# Fitting a nanobody to an MIP18 family-like domain

A tyrosine stands out at this binding site, its aromatic ring carried on a loop near two helical stretches. The target is a bacterial MIP18 family-like domain-containing protein, and the binder is a 122-residue nanobody. All structures and binding effects described here come from computation, and none has been measured in a laboratory.

Target sequence: MELKEKVAQALTQVIDPETSLDVMRMRLVTDLNVTDDGVVSLTFIPSSPVCPLGFQLAISIQEAIKRVEGVKDIKIDVKNFVYAEQVKMALEQNK

Starting nanobody: QVQLQESGGGLVQAGGSLRLSCAASGTTISDDAVGWYRQAPGKEREFVATIFPGGSTIYADSVKGRFTISRDNAKNTVYLQMNSLKPEDTAVYYCAVVRVLDPREARTETYWGQGTQVTVSS

Predicted structure:
Amino acid sequence: MELKEKVAQALTQVIDPETSLDVMRMRLVTDLNVTDDGVVSLTFIPSSPVCPLGFQLAISIQEAIKRVEGVKDIKIDVKNFVYAEQVKMALEQNK
Amino acid sequence: QVQLQESGGGLVQAGGSLRLSCAASGTTISDDAVGWYRQAPGKEREFVATIFPGGSTIYADSVKGRFTISRDNAKNTVYLQMNSLKPEDTAVYYCAVVRVLDPREARTETYWGQGTQVTVSS
């Protein structure tokens, strides 16, 4: 299984507790890319700009990717979210 | 105009506790995300904890189980209860308020306090 498929599979484990659907099925993750060097990039777009779980979901997304063997770096952009700046700071801190 | 006043910092021995306060004026903090951040000398500012509208909370891994963020809406004040303090918790602690200006456009403003020093001795 290629690394991108392993990352996508790991993201199906990240469940939104309000919907009981994973973040991939809800289409909250876009532009997923994994380089040959193991750099994962993606864009997280919460279901609304004021989503109360958006911060927690972004953290959970990064944690799920970190557990995948072969990942060397993670770059998560956050769009259309009122707390995007704060989330990006927290994500960088917890790499 | 939003103003934030941090207090409660000081010198404490390892294993001790402190409670930081962030009193706000010019905004109703129950409508805002309010967070604590810290910066040690020579290091970048780091996230500590945030409380969101509706009361949900998020903590940095390094402080989970030791720190508790809470909000008193009647006093328009956010607290950080810091227990089991360690020398690595030594930093200037800042509170920040994220005020939503336009939820449809995800437009916000962030206001920072001036900080309060926390020093944890061995």
């Amino acid at each position: 299984m290629e690394l991108k498929e392993k990352v996508a599979q790991a993201l199906t484990q990240v469940i939104d507790p309000e919907t009981s659907l994973d973040v991939m099925r809800m289409r909250l993750v876009t532009d997923l890319n994994v380089t040959d060097d193991g750099v994962v990039s993606l864009t997280f777009i919460p279901s609304s700009p004021v989503c109360p779980l958006g911060f927690q979901l972004a953290i959970s997304i990064q944690e799920a990717i970190k557990r995948v063997e072969g990942v060397k770096d993670i770059k998560i952009d956050v769009k259309n979210f009122v707390y995007a700046e704060q989330v990006k700071m927290a994500l960088e801190q917890n790499k | 105009q939003v103003q934030l006043q941090e207090s409660g910092g000081g010198l404490v021995q390892a294993g001790g506790s402190l409670r930081l306060s962030c009193a706000a004026s010019g905004t109703t903090i129950s409508d805002d995300a309010v967070g604590w951040y810290r910066q040690a000398p020579g290091k970048e500012r780091e996230f500590v904890a945030t409380i969101f509208p509706g009361g949900s909370t998020i903590y940095a891994d390094s402080v989970k189980g030791r720190f508790t963020i809470s909000r008193d809406n009647a006093k328009n004040t956010v607290y950080l209860q810091m227990n089991s303090l360690k020398p690595e918790d030594t930093a200037v602690y800042y509170c920040a308020v994220v005020r939503v200006l336009d939820p449809r456009e995800a437009r916000t403003e962030t206001y920072w306090g001036q900080g309060t020093q926390v020093t944890v001795s061995s």

Numbering runs sequentially along each chain, without an antibody scheme. At the start, the target's Tyr83 lies against nanobody residues from all three binding loops: Ala33 in CDR1, Phe52 in CDR2 and Val98 in CDR3. CDR2 also covers the target's Phe55 and Gln56, CDR3 follows its Asn80, Phe81 and Val82, and the framework meets its Met89, Ala90 and Gln93.

Each design makes substitutions in the template, the best nanobody so far, and is compared with it.

## Design 1

Q: What does A106V do in CDR3?

A: Predicted binding is essentially unchanged, so the template stays. Alanine and valine both rest against the target's Asn80, Phe81 and Val82. The extra methyl groups fit but find no new partner.

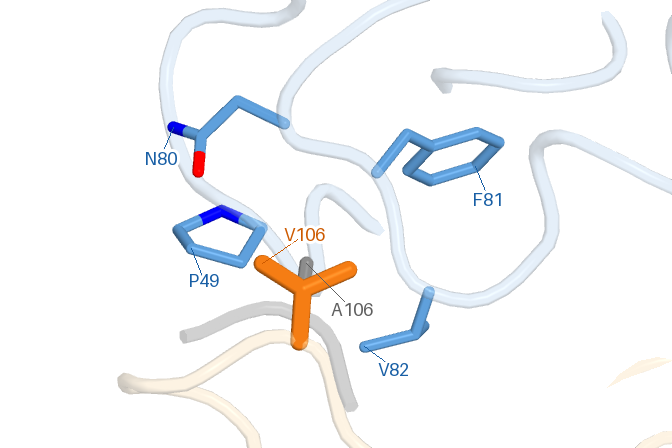
A106V near the target's Asn80, Phe81 and Val82, with the old side chain gray, the new one orange and target residues blue. In every panel, a dashed line is a polar contact in that particular model; a bond that most other predictions lack is treated as absent in the text.

## Design 2

Q: How does S56L in CDR2 fare with V100L in CDR3?

A: The pair scores below the template. Ser56 only grazes the target's Gln56, whereas leucine lies against it and reaches the target's Pro52 and Leu53. The nanobody's Phe52 also gains contact with that proline, while position 100 stays on the target's Val82. The added contacts do not explain the decline, and neither substitution can be singled out.

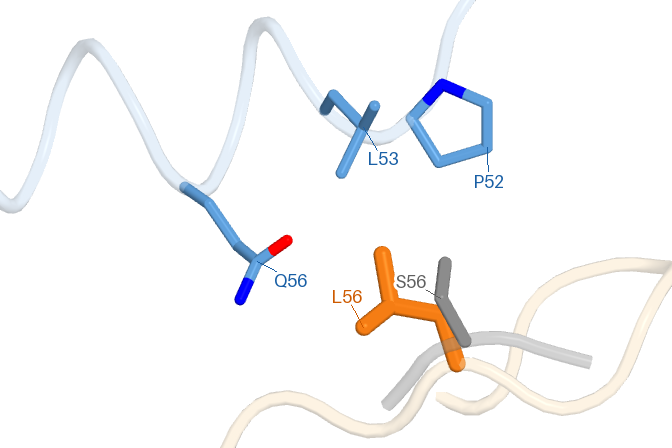
S56L beside the target's Pro52, Leu53 and Gln56.

## Design 3

Q: What follows from the charge reversal E105R in CDR3?

A: The design scores level with the template and is not kept. Neither glutamate nor arginine touches the target consistently, which probably makes charge unimportant here. Elsewhere, the nanobody's Ile58 picks up the target's Ile59, without evident benefit.

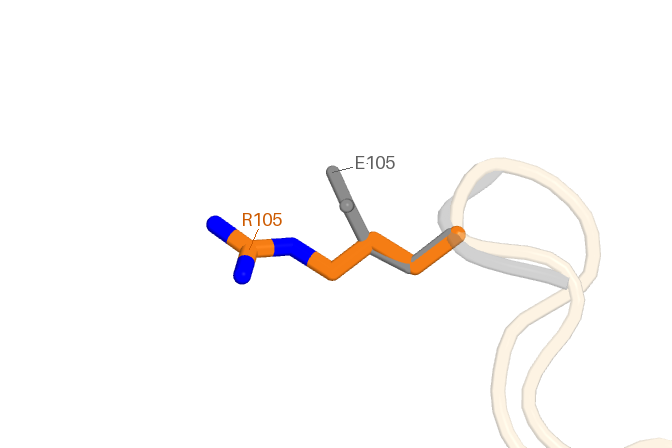
E105R, with no target residue close enough to draw.

## Design 4

Q: What happens with F52R and T57K in CDR2?

A: Predicted binding is far weaker, and the nanobody can no longer be placed reliably. In the template, Phe52 sits against the target's Phe55 and Tyr83, while Thr57 just brushes its Gln56. Putting a charge between those rings is a plausible cause, though the lysine may contribute.

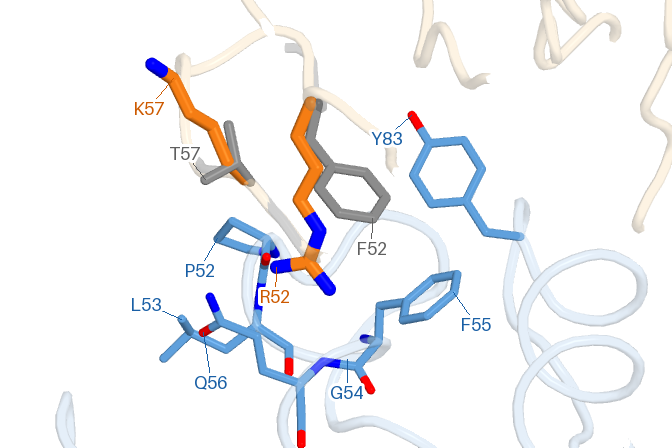
F52R and T57K laid onto the template's pose, near the target's Phe55, Gln56 and Tyr83.

## Design 5

Q: How do P103S and A106G affect CDR3?

A: This design is predicted to bind more weakly. Glycine gives up alanine's packing against the target's Asn80, Phe81 and Val82, keeping only a faint touch on Val82. Serine, like the proline before it, skims the target's Pro49 and Val50, and now also Val82. Lost packing and a looser loop could both matter.

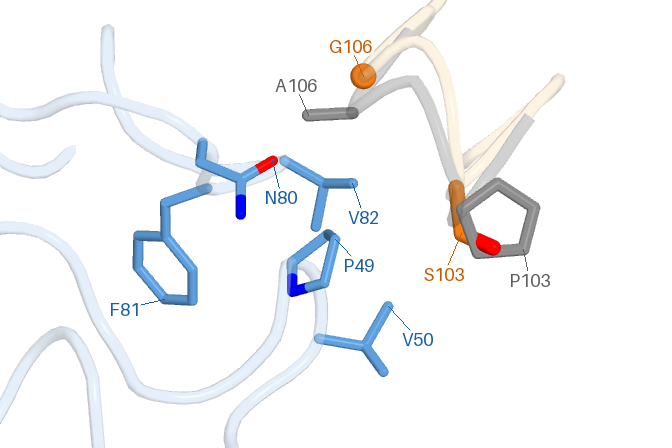
A106G and P103S near the target's Pro49, Val50, Asn80, Phe81 and Val82.

## Design 6

Q: What is the effect of V98L in CDR3?

A: Predicted binding is weaker. Both side chains meet the target's Tyr83 and Gln86, so the contacts give no direct explanation. Valine's shorter shape may suit the space better.

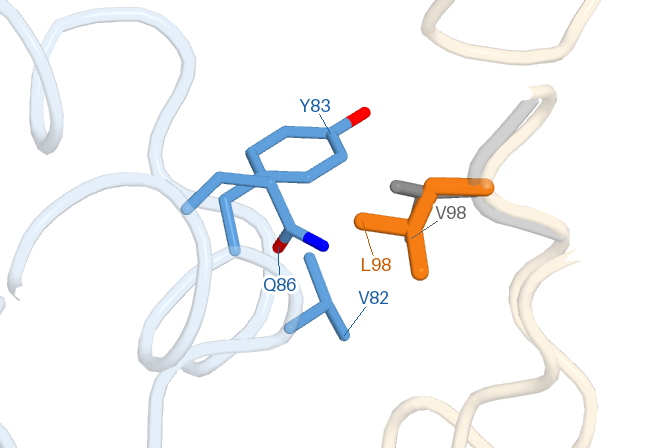
V98L beside the target's Val82, Tyr83 and Gln86.

## Design 7

Q: What comes of P53L in CDR2 with V100A in CDR3?

A: The design scores far below the template. Alanine hardly reaches the target's Val82, where valine made a nonpolar contact. At nanobody position 53, leucine is as marginal to the target's Tyr83 as proline was. The cost may come from lost packing, from removing proline's backbone restraint, or from both.

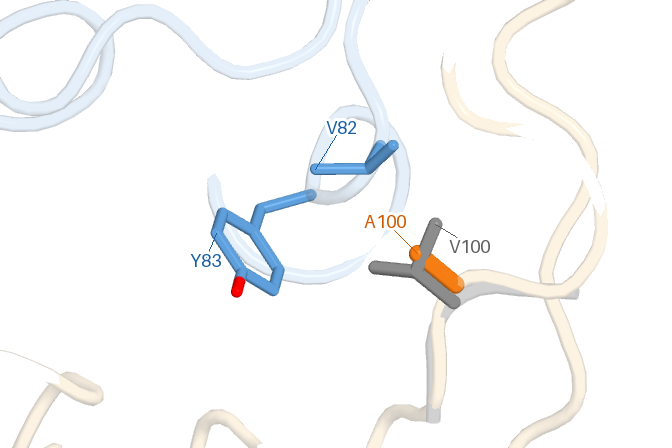
V100A near the target's Val82 and Tyr83.

## Design 8

Q: How does P53W fare in CDR2?

A: It is predicted to bind more weakly. Proline only skims the target's Tyr83, while tryptophan presses against that ring and the target's Val50 and Pro52. Since more contact does not help, proline's value may lie in shaping CDR2.

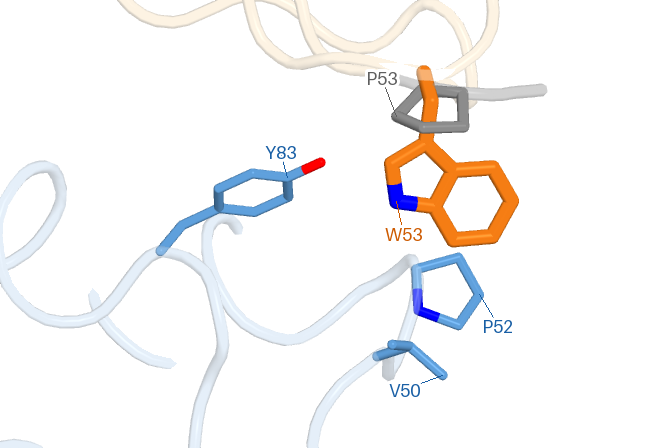
P53W among the target's Val50, Pro52 and Tyr83.

## Design 9

Q: What does S56G do in CDR2?

A: Predicted binding is stronger, and this design becomes the template. Serine's light touch on the target's Gln56 gives way to an equally light one on Phe55. The gains are nearby: the nanobody's Pro53 settles against the target's Tyr83, and its Ile58 against the target's Ile59. Glycine's small size and backbone freedom may let the loop seat better.

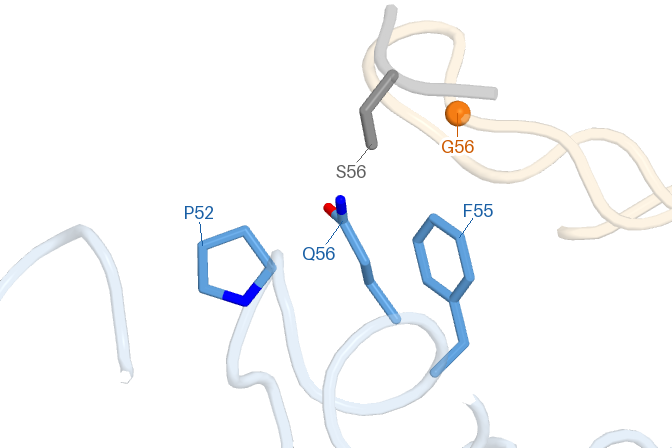
S56G near the target's Pro52, Phe55 and Gln56.

## Design 10

Q: What results from T108S and E109R in CDR3?

A: The pair scores above the template, and both substitutions are carried forward. Serine keeps threonine's contact with the target's Val82 and adds a hydrogen bond to its backbone. Position 109 has no lasting target contact before or after.

Elsewhere, the nanobody's Phe47 and Thr50 gain the target's Phe55, and Ile58 gains Gln56. The nanobody's Pro53 loses its packing on Tyr83, while Phe47 and Tyr59 lose backbone hydrogen bonds to the target's Gln93 and Asn94. The serine's bond is an attractive explanation, but its share is not isolated.

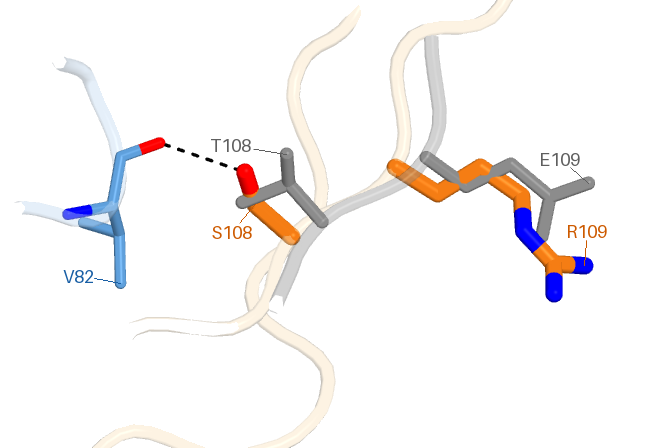
T108S and E109R near the target's Val82.

## Design 11

Q: How do A33V in CDR1, F52W in CDR2 and R107T in CDR3 combine?

A: Predicted binding is much weaker. Valine keeps alanine's contact with the target's Tyr83. Tryptophan holds the target's Phe55 and Tyr83 but loses its Pro52, which phenylalanine touches in the template. Position 107 remains peripheral to the target's Val82. Two enlarged side chains may crowd Tyr83, though no single cause is established.

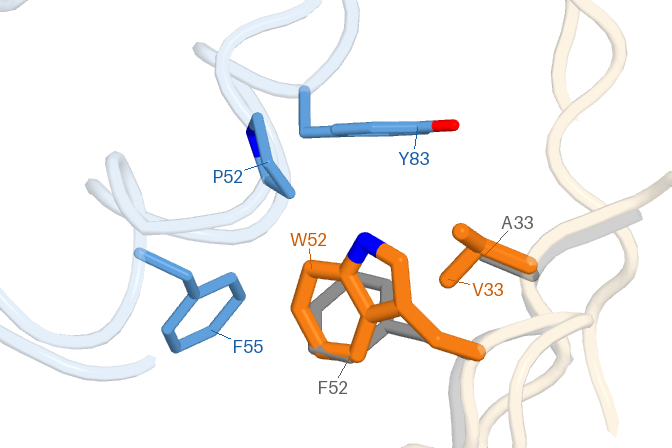
F52W and A33V beside the target's Pro52, Phe55 and Tyr83.

## Design 12

Q: What does A106V do in the current template?

A: Here it scores below the template. Alanine now touches the target's Asn80 and Phe81, and valine extends this to Pro49 and Val82. However, the nanobody's Thr50 loses the target's Phe55, so a local gain may cost fit elsewhere. The same substitution was neutral in design 1, showing that context matters.

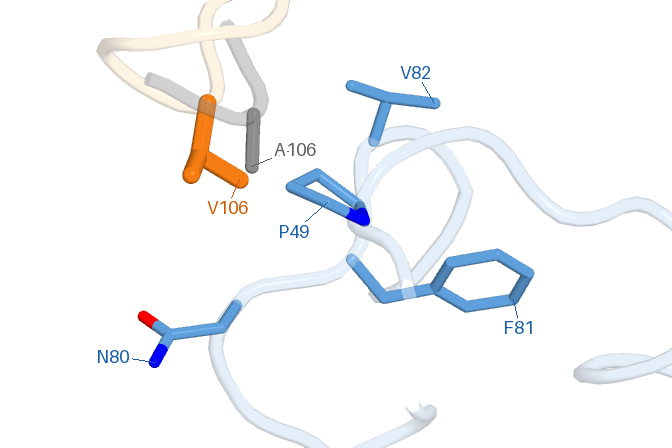
A106V against the target's Pro49, Asn80, Phe81 and Val82.

## Design 13

Q: What happens with F52L in CDR2 plus P103A and A106V in CDR3?

A: The design is predicted to bind more tightly and becomes the template. Leucine keeps the target's Phe55 and Tyr83 while releasing its Pro52. Ala103, like proline, only brushes the target's Pro49 and Val50, and Val106 spreads across the same residues as in design 12. The nanobody's Glu46 gains a hydrogen bond to the target's Gln93 and Val100 reaches Tyr83, while Phe47 leaves Phe55.

Because A106V alone scored below the same template, F52L, P103A or both apparently make the difference, perhaps by giving the loops room to adjust.

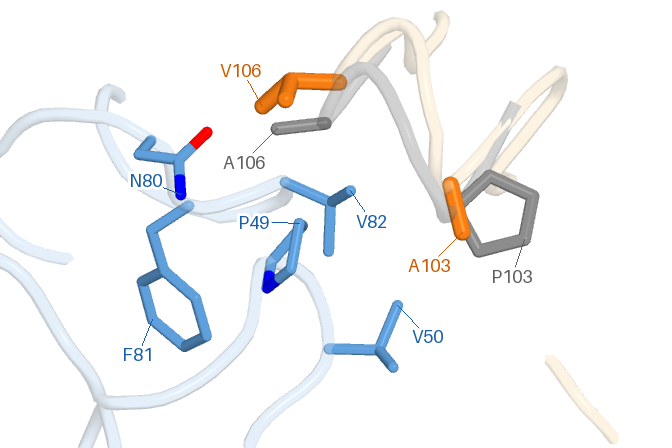
A106V and P103A near the target's Pro49, Val50, Asn80, Phe81 and Val82.

## Design 14

Q: What follows from A33M in CDR1, I58W in CDR2 and A103W in CDR3?

A: The design scores far below the template, and the nanobody shifts position. Methionine adds the target's Val50 to alanine's contact with Tyr83. Trp58 abandons isoleucine's partners, the target's Phe55 and Ile59, for Pro49 and Val82. Position 103 moves from the edge of the target's Pro49 and Val50 onto Phe55, Tyr83 and Gln86. The combined bulk probably cannot fit the earlier arrangement.

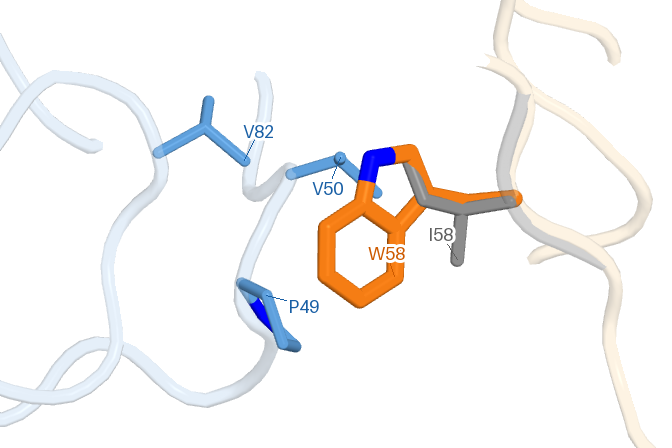
I58W near the target's Pro49, Val50 and Val82, with the template laid onto the new pose.

## Design 15

Q: How do V100W and T110Q affect CDR3?

A: Predicted binding is far weaker, with no dependable binding geometry. In the template, Val100 nestles against the target's Val82 and Tyr83, and Thr110 hydrogen-bonds to its Gln86. Tryptophan may be too large and glutamine too long to preserve those interactions.

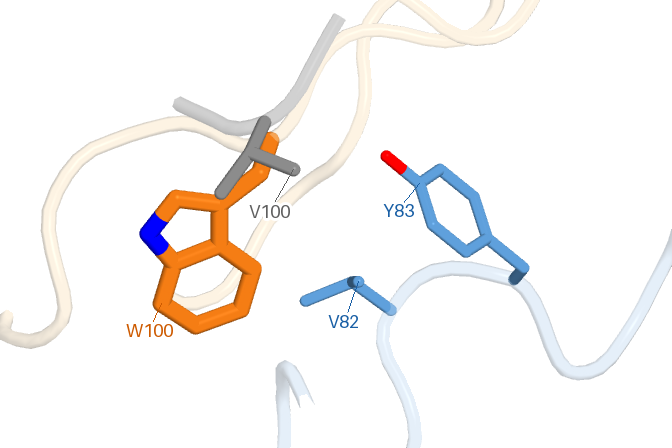
V100W laid onto the template's pose, beside the target's Val82 and Tyr83.

## Design 16

Q: What comes of Y59Q in CDR2 with T110Q in CDR3?

A: This design is predicted to bind much more weakly, in an altered orientation. Position 59 loses its backbone hydrogen bond to the target's Asn94. Position 110 loses its bond to Gln86 and merely grazes the target's Leu53. The nanobody's Glu46, Ile58 and Ser108 also lose contacts with the target's Gln93, Ile59 and Val82, respectively. T110Q appears in both this design and design 15, making it a suspect, but it is never tested alone.

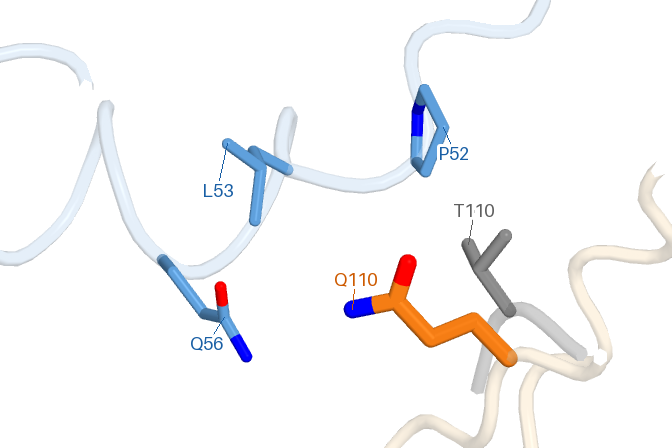
T110Q near the target's Pro52, Leu53 and Gln56, with the template laid onto the new pose.

## Design 17

Q: What does L52T do in CDR2?

A: Predicted binding is far weaker, and the nanobody's placement becomes uncertain. Leucine bridges the target's Phe55 and Tyr83. Threonine is shorter and more polar, and probably cannot fill the space between these rings.

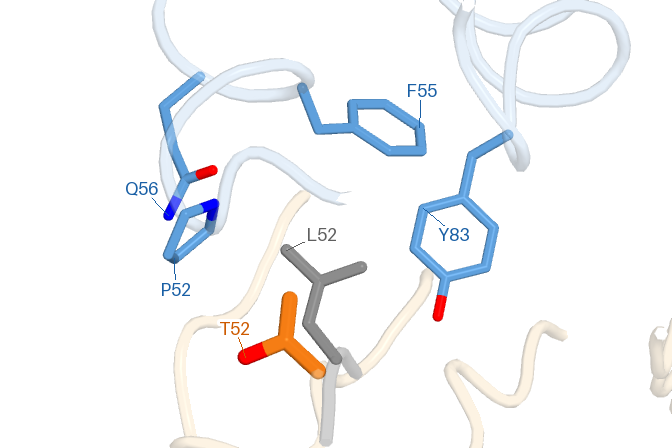
L52T laid onto the template's pose, near the target's Pro52, Phe55, Gln56 and Tyr83.

## What this target wants

Design 13 is the best overall, carrying F52L, S56G, P103A, A106V, T108S and E109R. It scores far above the starting nanobody, and its interface is predicted with confidence.

Final nanobody: QVQLQESGGGLVQAGGSLRLSCAASGTTISDDAVGWYRQAPGKEREFVATILPGGGTIYADSVKGRFTISRDNAKNTVYLQMNSLKPEDTAVYYCAVVRVLDAREVRSRTYWGQGTQVTVSS

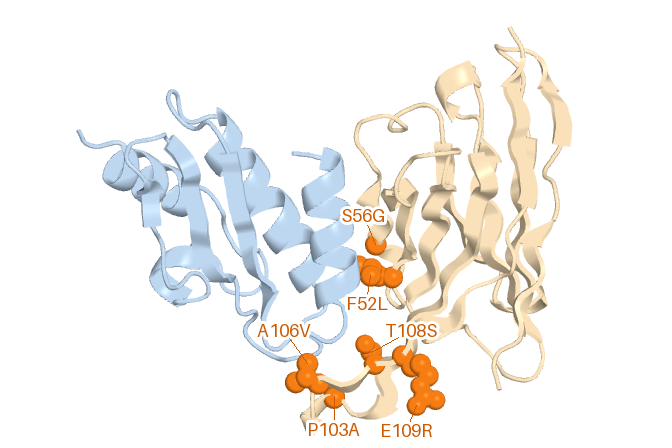
The final complex, with the target pale blue, the nanobody pale orange and side chains that differ from the start as orange spheres.

The predictions favor a closely fitted nonpolar surface around the target's Phe55, Val82 and Tyr83. Nanobody position 52 suits leucine or phenylalanine, and threonine there is sharply disfavored. Ala33, Val98 and Val100 surround the target's Tyr83 with compact side chains, while the nanobody's Thr50 and Ile58 cover Phe55. In CDR2, glycine is favored at 56, and proline over tryptophan at 53. Alanine or valine can serve at 106, depending on the other substitutions.

Polar contacts border this core in the model. The nanobody's Ser108 bonds to the backbone of the target's Val82, Thr110 to Gln86 and Glu46 to Gln93, while the backbones of Tyr59 and Asp61 bond to Asn94. The framework's Tyr37 and Phe47 add aromatic cover over the target's Met89.

The predictions argue against adding bulk simply to gain contact, since every design with a new tryptophan scores below its template. On less direct evidence from combined substitutions, they also discourage charge at 52, resizing Val100, glycine at 106 and lengthening Thr110.